A tryptophan on a loop is the most distinctive residue of this site on the target, a response regulator receiver domain-containing protein. Nearby lie a lysine–proline–phenylalanine loop and a helical surface with both nonpolar and acidic side chains.

Target sequence: MAKKILVIEDDKDIRESIQYALEEDGYVVTASEDSKILKQFDAISPDMVLLDNWLTEWKSDANGQQISKELKSNTATSHIPVIIISAVSNIKEIAEAGLADGYLRKPFDLDELLALVKKHVGSE

Starting binder, an 87-residue minibinder: MSIEEAVDELVEIFEAVFDKFPDSDDDEERIKYLEKKLKEFEEFKEEKEKEREESGGEDSEEEEEEIHFLANLILKMNILIYRYRKQ

Here is the predicted structure of the unmutated complex.
Amino acid sequence: MAKKILVIEDDKDIRESIQYALEEDGYVVTASEDSKILKQFDAISPDMVLLDNWLTEWKSDANGQQISKELKSNTATSHIPVIIISAVSNIKEIAEAGLADGYLRKPFDLDELLALVKKHVGSE
Amino acid sequence: MSIEEAVDELVEIFEAVFDKFPDSDDDEERIKYLEKKLKEFEEFKEEKEKEREESGGEDSEEEEEEIHFLANLILKMNILIYRYRKQ
């Protein structure tokens, strides 16, 4: 059964490129520009979340660190791997504060992204 | 070099590499040049992040936005090179 990846990234070109690369590797992808998609989390039922920590200046009340922490604090979702994506130099500290399973610093290579996804959804 | 100047230079390089269809014999060399410049701009972005941390963050909201824009621009160009080489 194909693994489901939820991608939250506000840059359209980056979001579409990630989705395309993941779909080529056989994943089912739900991609969104903002955190509003989380209202549908149960229906999506993802096996992994790729989450941009800095979604946009218009979404100051939502960030990847807080979203990750909320998912990890809920026993229904705490098992779902979360990767925080960000350009900031302190991304490791942000990921740790959000209890994320990993992080990916921008700019990254698509091969790097695909390897990280396989590591976490392919791990049993 | 300012972040704005770095962005302008990347856009010029991108246009030179990807808008010049008739000059395809130079594609490999132009792509290697772009890859080299992208690595230099990634280092520039890291230096600007360190400077922001050391300066205590005044006027940092505008620079933070510019740094994110530059990082996204570099990433988009990395993706285009990745797709081009996969053909």

All structures and binding outcomes here are computed, with no affinity measurements behind them. The binder's third helix runs from the target's Trp54 past Lys106 and Pro107 to Ile14, Ser17 and Leu110, while its second helix meets the loops carrying Ala87, Ser89 and Pro107. Mutations are always in the binder. Each variant is built on and compared with the reference, the best design so far.

## Variant 1

Lys45→Arg, Glu46→Lys, Lys76→His and Tyr82→Phe are made together. On the target, Lys45 hydrogen-bonds to the Ala87 and Lys106 backbone, Glu46 grazes Arg105, Lys76 forms salt bridges with Asp11 and Asp13, and Tyr82 rests on Leu110. The set is predicted to destabilize the complex greatly. No reliable pose emerges, so the cause is uncertain, though removing a positive charge beside the aspartates and adding one near the arginine could both hurt.

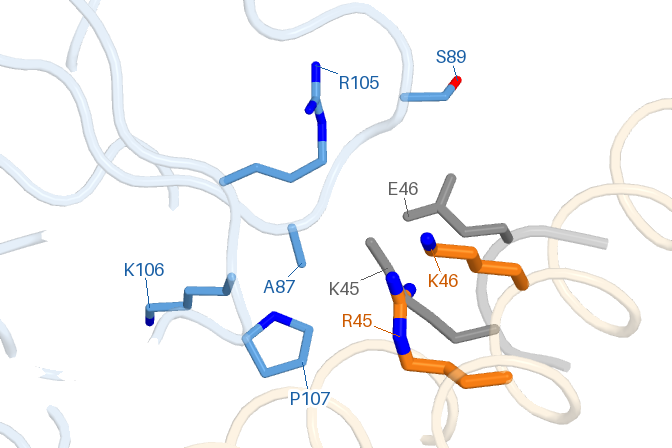
Lys45→Arg and Glu46→Lys near target Ala87, Arg105, Lys106 and Pro107, with old side chains gray, new ones orange and target residues blue. Throughout, dashed lines are the polar contacts of just the one model drawn; the text follows the consensus of the predictions, so the two can differ.

## Variant 2

Lys45→Ile and Lys76→His replace the lysines that engage the target's loop backbone and its Asp11 and Asp13, respectively. The pair is predicted to be affinity-reducing. Ile45 only brushes target Pro107, and His76 lies against Asp13 without a salt bridge. Shorter and mostly neutral, histidine probably suits this acidic patch poorly, although the two mutations are not separated.

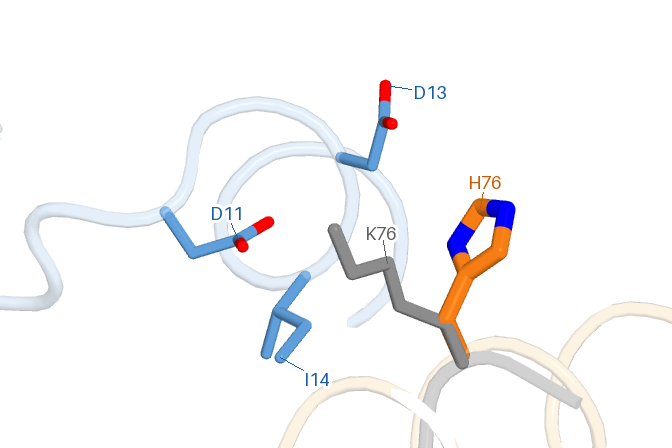
Lys76→His beside target Asp11, Asp13 and Ile14.

## Variant 3

This variant combines Lys45→Ser, Glu65→Asp, Asn72→Gly and Arg83→Lys. Besides the backbone bonds of Lys45, the original residues supply Glu65 packing on target Trp54, Asn72 touching Ile14 and hydrogen-bonding to Lys106, and Arg83 grazing Tyr20. Affinity is estimated to be far below that of the reference. The complex cannot be placed with confidence. Gly72 is one plausible cause, since glycine has no side chain to bond with and tends to loosen helices.

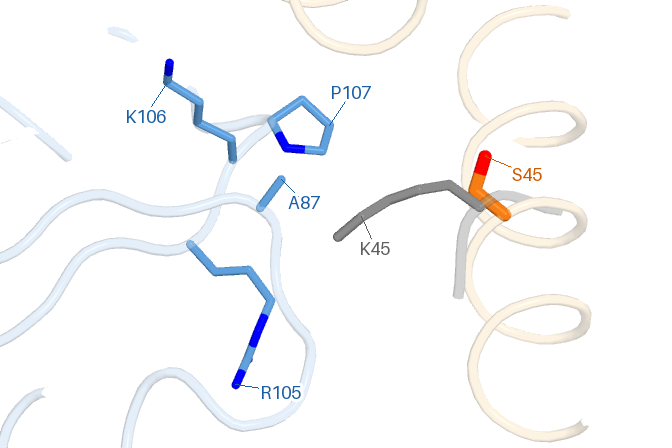
Lys45→Ser near target Ala87, Lys106 and Pro107, with the variant laid onto the earlier design's pose.

## Variant 4

Lys45→Leu accompanies Ile79→Lys and Tyr82→Leu. Lys45 bonds to the target's loop backbone, Ile79 sits against its Ser17 and Leu110, and Tyr82 also meets Leu110. The set is predicted to underperform the reference by a wide margin. Without a trustworthy pose the explanation is tentative, but Lys79 would bring a charge to a largely nonpolar contact.

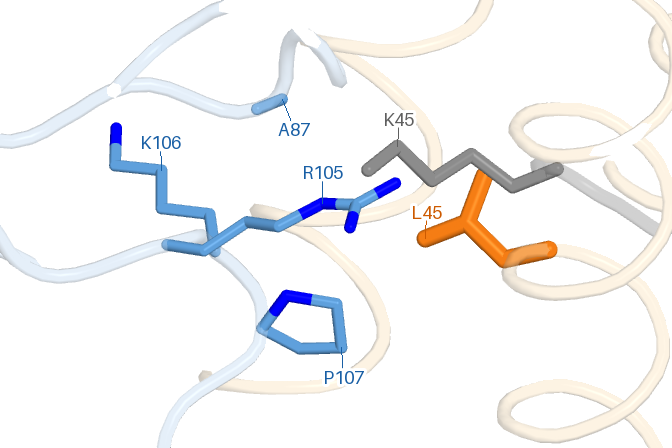
Lys45→Leu near target Ala87, Arg105, Lys106 and Pro107.

## Variant 5

The mutations are Glu42→Arg, Glu46→Val, Leu75→Tyr and Arg83→Ser. Leu75 nestles among target Ile14, Lys106, Pro107 and Phe108, Glu42 rests on Pro107, and Glu46 and Arg83 lightly touch Arg105 and Tyr20, respectively. Following these changes, the target is expected to be bound much less well. The pose is again unresolved. Tyrosine may be too large for the space that leucine fills, though the other mutations could contribute.

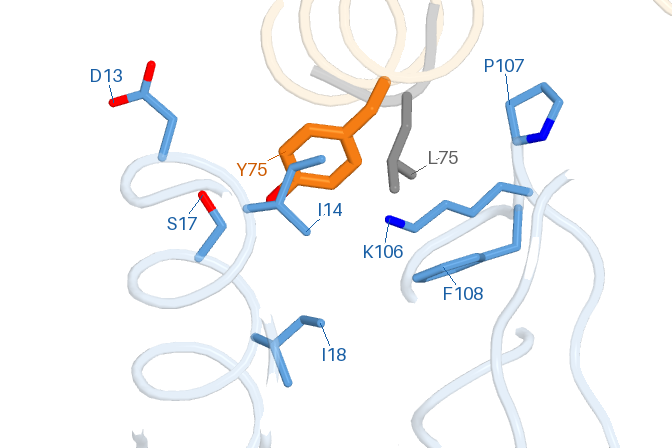
Leu75→Tyr among target Ile14, Lys106, Pro107 and Phe108, with the variant laid onto the earlier design's pose.

## Variant 6

Lys45→Leu is now combined with Asn78→Trp and Tyr82→Lys. Lys45 bonds to the target's loop backbone, Asn78 skims its Pro107 and Phe108, and Tyr82 contacts Leu110. Predicted binding strength is higher than for the reference, and all three mutations carry forward.

Lys82 forms salt bridges with target Asp109 and Asp111, a plausible source of the gain, since Leu45 hardly reaches Pro107 and Trp78 makes no lasting contact. Binder Glu46 also pairs with target Arg105, and binder Glu64 meets Val88. The Lys45 hydrogen bonds thus appear dispensable, which shifts suspicion in variant 4 toward positions 79 and 82.

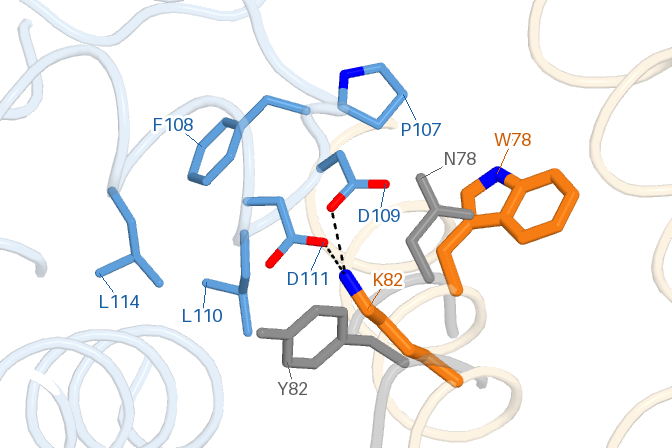
Tyr82→Lys and Asn78→Trp near target Pro107, Asp109, Leu110 and Asp111.

## Variant 7

Ala16→Glu, Glu65→Ala, Lys82→Trp and Arg83→Met are introduced. Ala16 has no stable target contact, Glu65 lies on target Trp54, Lys82 pairs with Asp109 and Asp111, and Arg83 now hydrogen-bonds to Ser17. The combination is predicted to stabilize the complex and becomes the reference.

Trp82 spreads over target Tyr20, Ala21 and Leu110 and hydrogen-bonds to Asp111, while Met83 lies along Ser17 and Tyr20. Ala65 still touches Trp54, and binder Glu16 remains unengaged. Broader nonpolar burial probably outweighs the lost polar interactions, although no mutation is isolated. The contacts just gained by binder Glu46 and Glu64 also lapse.

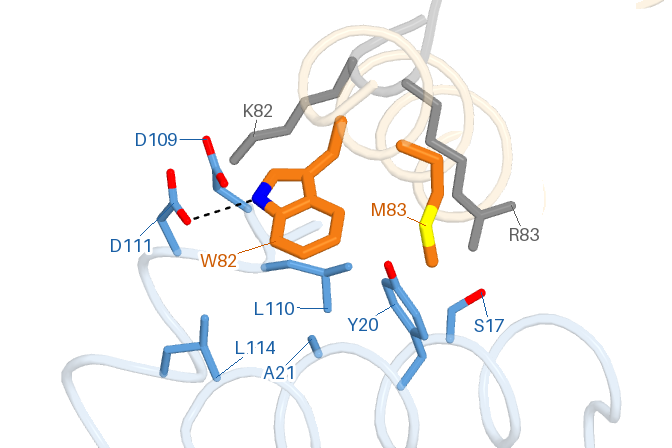
Lys82→Trp and Arg83→Met beside target Ser17, Tyr20, Ala21, Leu110 and Asp111.

## Variant 8

Glu42→Phe, Ala65→Lys, Leu75→Ala and Ile79→Val alter residues that touch, in order, target Pro107, Trp54, the hollow between Ile14 and Phe108, and Ser17 with Leu110. The prediction is strongly affinity-reducing. Ala75 retains only target Lys106, Lys65 moves to Trp58, and binder Glu49 loses Ser89. Val79 keeps its partners, and Phe42 spans target Arg105 to Pro107. A cavity left at position 75 may cost more than the added peripheral packing repays.

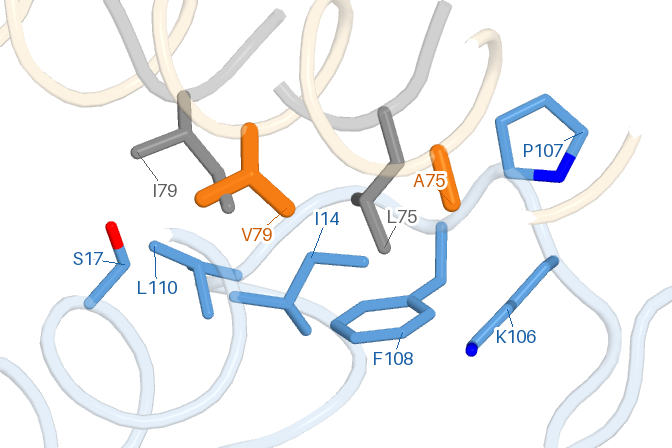
Leu75→Ala and Ile79→Val facing target Ile14, Ser17, Lys106, Phe108 and Leu110.

## Variant 9

This set comprises Arg52→Val, Glu53→Lys, Ala65→Asn and Ile79→Tyr. On the target, Arg52 grazes Val88, Glu53 grazes Ser89 and Asn90, Ala65 meets Trp54, and Ile79 meets Ser17 and Leu110. Estimated affinity is much lower than that of the reference. Val52, Lys53 and Asn65 hold no persistent contact, and binder Glu49 loses its hydrogen bonds to target Ser89. Tyr79 keeps the same neighbours, but its bulk may disturb the helix's seating.

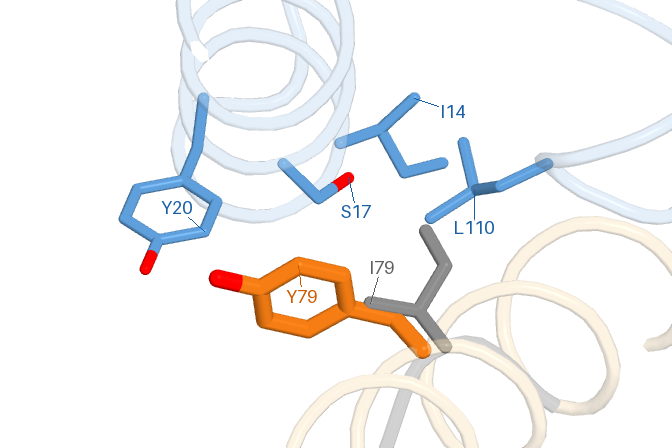
Ile79→Tyr near target Ile14, Ser17, Tyr20 and Leu110.

## Variant 10

Glu53→Phe, Ala65→Ile, Ala71→Val and Met83→His are combined. Glu53 skims target Ser89 and Asn90, Ala65 touches Trp54, Ala71 touches Lys106, and Met83 covers Ser17 and Tyr20. The variant is computed to underperform the reference. Ile65 adds target Trp58 and Val71 adds Ala87, while Phe53 finds no partner and His83 loses Ser17. Extra contacts need not mean better fit, and β-branched residues may crowd the interface or weaken the helix.

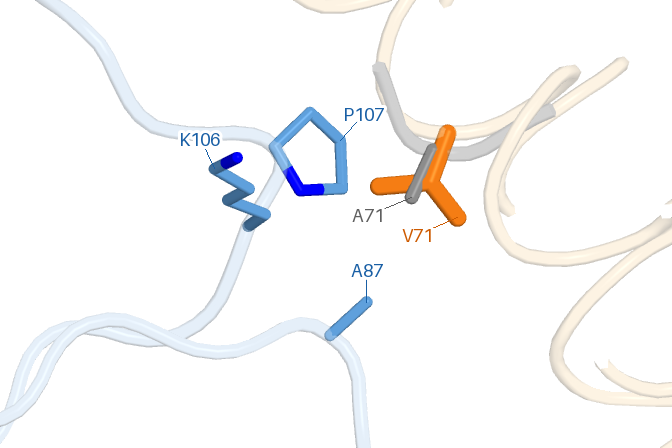
Ala71→Val beside target Ala87, Lys106 and Pro107.

## Variant 11

Ala65→Tyr, Ile74→Tyr, Lys76→Tyr and Met83→Leu replace residues that contact, respectively, target Trp54, Pro107, the Asp11–Ile14 stretch, and Ser17 with Tyr20. With these changes, the target is expected to be bound less well. Tyr76 trades the salt bridge to target Asp11 for a hydrogen bond, Leu83 disengages, Tyr65 scarcely reaches Trp54, and Tyr74 stays on Pro107. Binder Glu9 gains a salt bridge with target Lys12 but also approaches the like-charged Asp13. The losses at positions 76 and 83 are reasonable suspects.

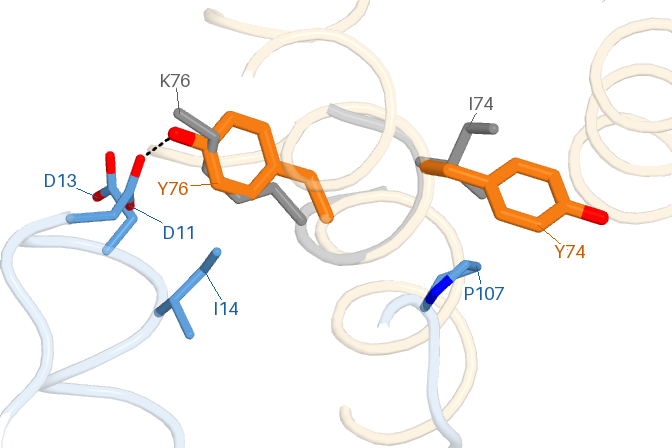
Lys76→Tyr and Ile74→Tyr near target Asp11, Asp13, Ile14 and Pro107.

## Variant 12

Glu53→His and Glu64→Leu remove glutamates, the first grazing target Ser89 and Asn90 and the second now lying against Trp54. Modelled binding is stronger than for the reference, and both mutations are kept. His53 settles on target Asn90, Leu64 rests on Trp54, and binder Glu46 regains its salt bridge to Arg105. Leucine likely suits the indole ring better than a carboxylate does, particularly with target Asp61 nearby, but the credit belongs to the pair.

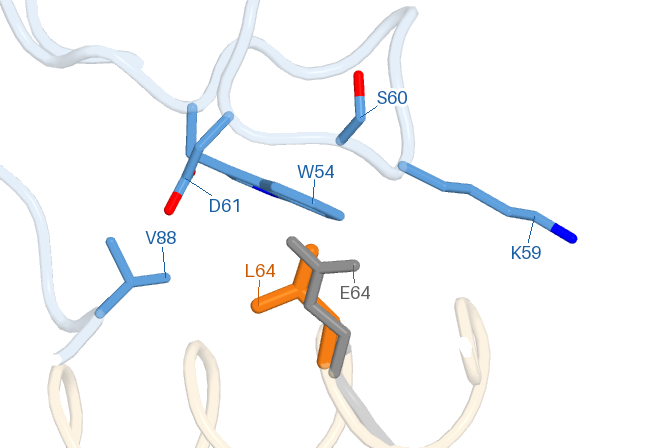
Glu64→Leu near target Trp54, Asp61 and Val88.

## Variant 13

Glu46→Gln and Lys76→Phe replace the salt-bridge partners of target Arg105 and Asp11, and Ile79→Leu reshapes the contact with Ile14, Ser17 and Leu110. The predicted effect is to destabilize the complex. Gln46 only skims target Arg105, Phe76 lies on Asp13 and Ile14, and Leu79 keeps the same neighbours. Binder Trp82 gains target Leu114, while binder Ala65 leaves Trp54. Loss of the charge pairs is the simplest reading.

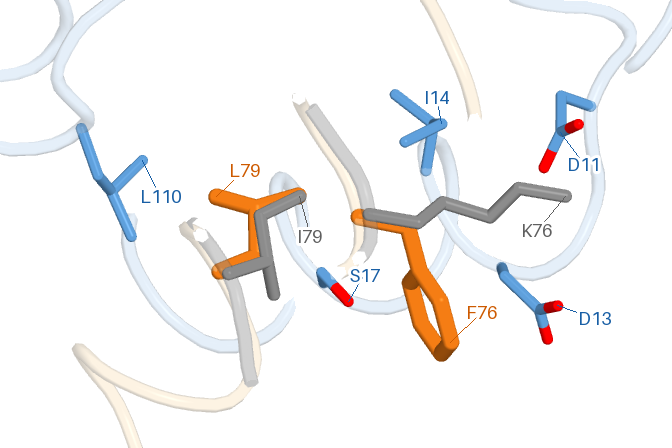
Lys76→Phe and Ile79→Leu facing target Asp11, Asp13, Ile14, Ser17 and Leu110.

## Variant 14

Ser24→Gly and Arg30→Leu change residues with no lasting target contact, and Arg52→Val changes one that brushes target Val88. The set is predicted to be affinity-reducing. None of the new residues engages the target, so the contacts do not explain the decline.

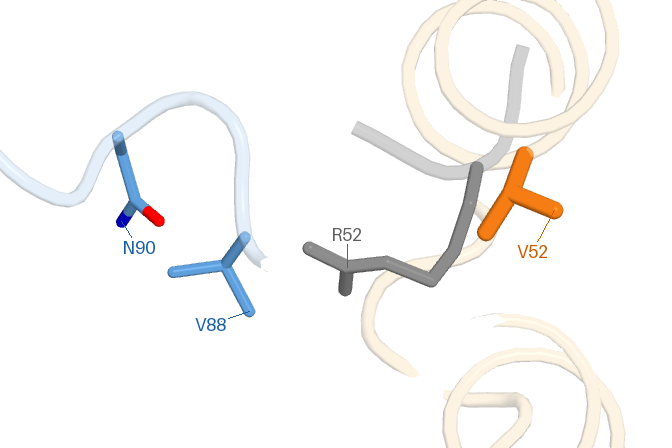
Arg52→Val near target Val88 and Asn90.

## Variant 15

Asp8→Glu in the first helix and Phe69→Glu in the third replace residues that make no regular contact with the target. Affinity is estimated to be close to that of the reference, which is retained. Neither glutamate finds a partner, consistent with these positions contributing little to the interface.

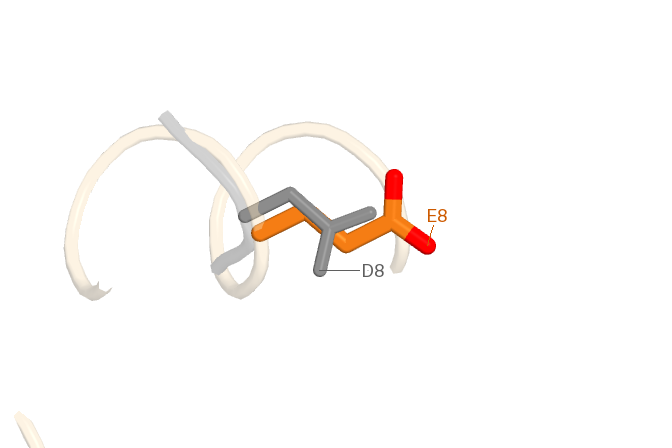
Asp8→Glu, with no target residue close enough to be drawn.

## Variant 16

Glu61→Phe, Leu64→Tyr and Lys76→Pro are made together. Glu61 has no stable partner, Leu64 covers target Trp54, and Lys76 pairs with Asp11. The variant is predicted to fall far short of the reference. Phe61 reaches target Lys59, Tyr64 shifts from Trp54 to Val88, and Pro76 touches Asp13 and Ile14 without a salt bridge. Proline also lacks a backbone amide hydrogen and may distort the main binding helix.

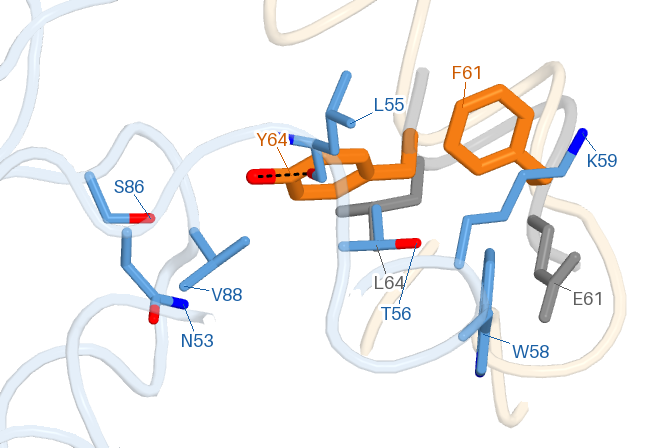
Leu64→Tyr and Glu61→Phe near target Trp58, Lys59 and Val88.

## Variant 17

Lys32→Pro changes a second-helix residue that does not engage the target, and Glu49→Gln changes one that lies on target Val88 and Ser89 and hydrogen-bonds to the latter. Afterward, the target is expected to be held less tightly. Gln49 still packs there and bonds to the Ala87 and Ser89 backbone, but loses the serine side-chain bond. Binder Glu46 and His53 lose target Arg105 and Asn90. Either the neutral amide or a proline-induced bend could unsettle this helix.

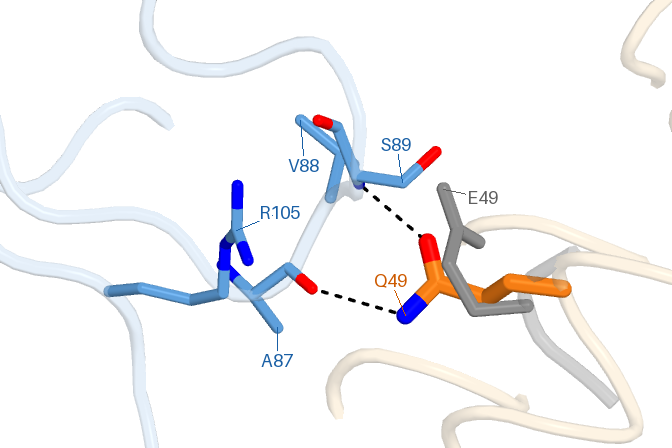
Glu49→Gln beside target Ala87, Val88, Ser89 and Arg105.

## Variant 18

Asp8→Glu joins Glu42→Thr and His68→Gln. Asp8 has no steady partner, Glu42 rests on target Pro107, and His68 on Trp54. Predicted binding strength is about level with the reference, which stays in place. Gln68 keeps target Trp54, Thr42 disengages, and binder Glu46 and Glu49 lose contacts. New contacts from binder Met1, Ile3 and Glu9 to target Glu16, Tyr20 and Lys12 may compensate.

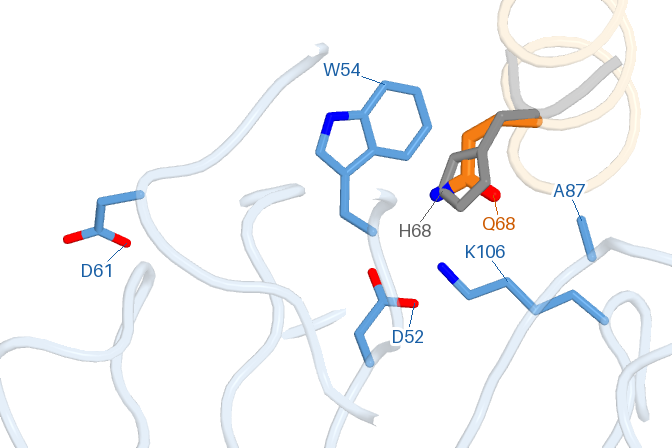
His68→Gln near target Asp52, Trp54, Ala87 and Lys106.

## Final design

Variant 12 is the best overall, with a confidently modelled interface and predicted binding far better than the start. It carries Ala16→Glu, Lys45→Leu, Glu53→His, Glu64→Leu, Glu65→Ala, Asn78→Trp, Tyr82→Trp and Arg83→Met.

Final sequence: MSIEEAVDELVEIFEEVFDKFPDSDDDEERIKYLEKKLKEFEEFLEEKEKERHESGGEDSEEELAEIHFLANLILKMWILIWMYRKQ

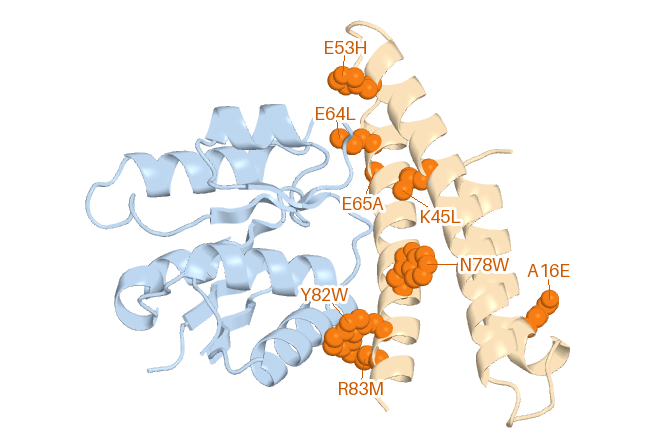
The whole final complex, with the target pale blue, the binder pale orange and side chains that differ from the start as orange spheres.

Because mutations come in groups, preferences at single positions remain inferences. The predictions favor an unbroken third helix with closely fitting aliphatic residues at its centre: Leu75 among target Ile14, Lys106, Pro107 and Phe108, and Ile79 against Ile14, Ser17 and Leu110, supported by Ala71 and Ile74. At one end, they favor Trp82 and Met83 over the target surface formed by Ser17, Tyr20, Ala21 and Leu110. At the other, they favor Leu64 and a small Ala65 against target Trp54, with histidine or possibly glutamine at position 68.

The favored polar contacts are binder Lys76 with target Asp11, binder Asn72 with target Lys106, and, from the second helix, binder Glu46 and Glu49 with target Arg105 and Ser89. The predictions argue against removing the positive charge at position 76, changing size or shape at 75 and 79, enlarging 65, or placing proline or glycine within the binding helices.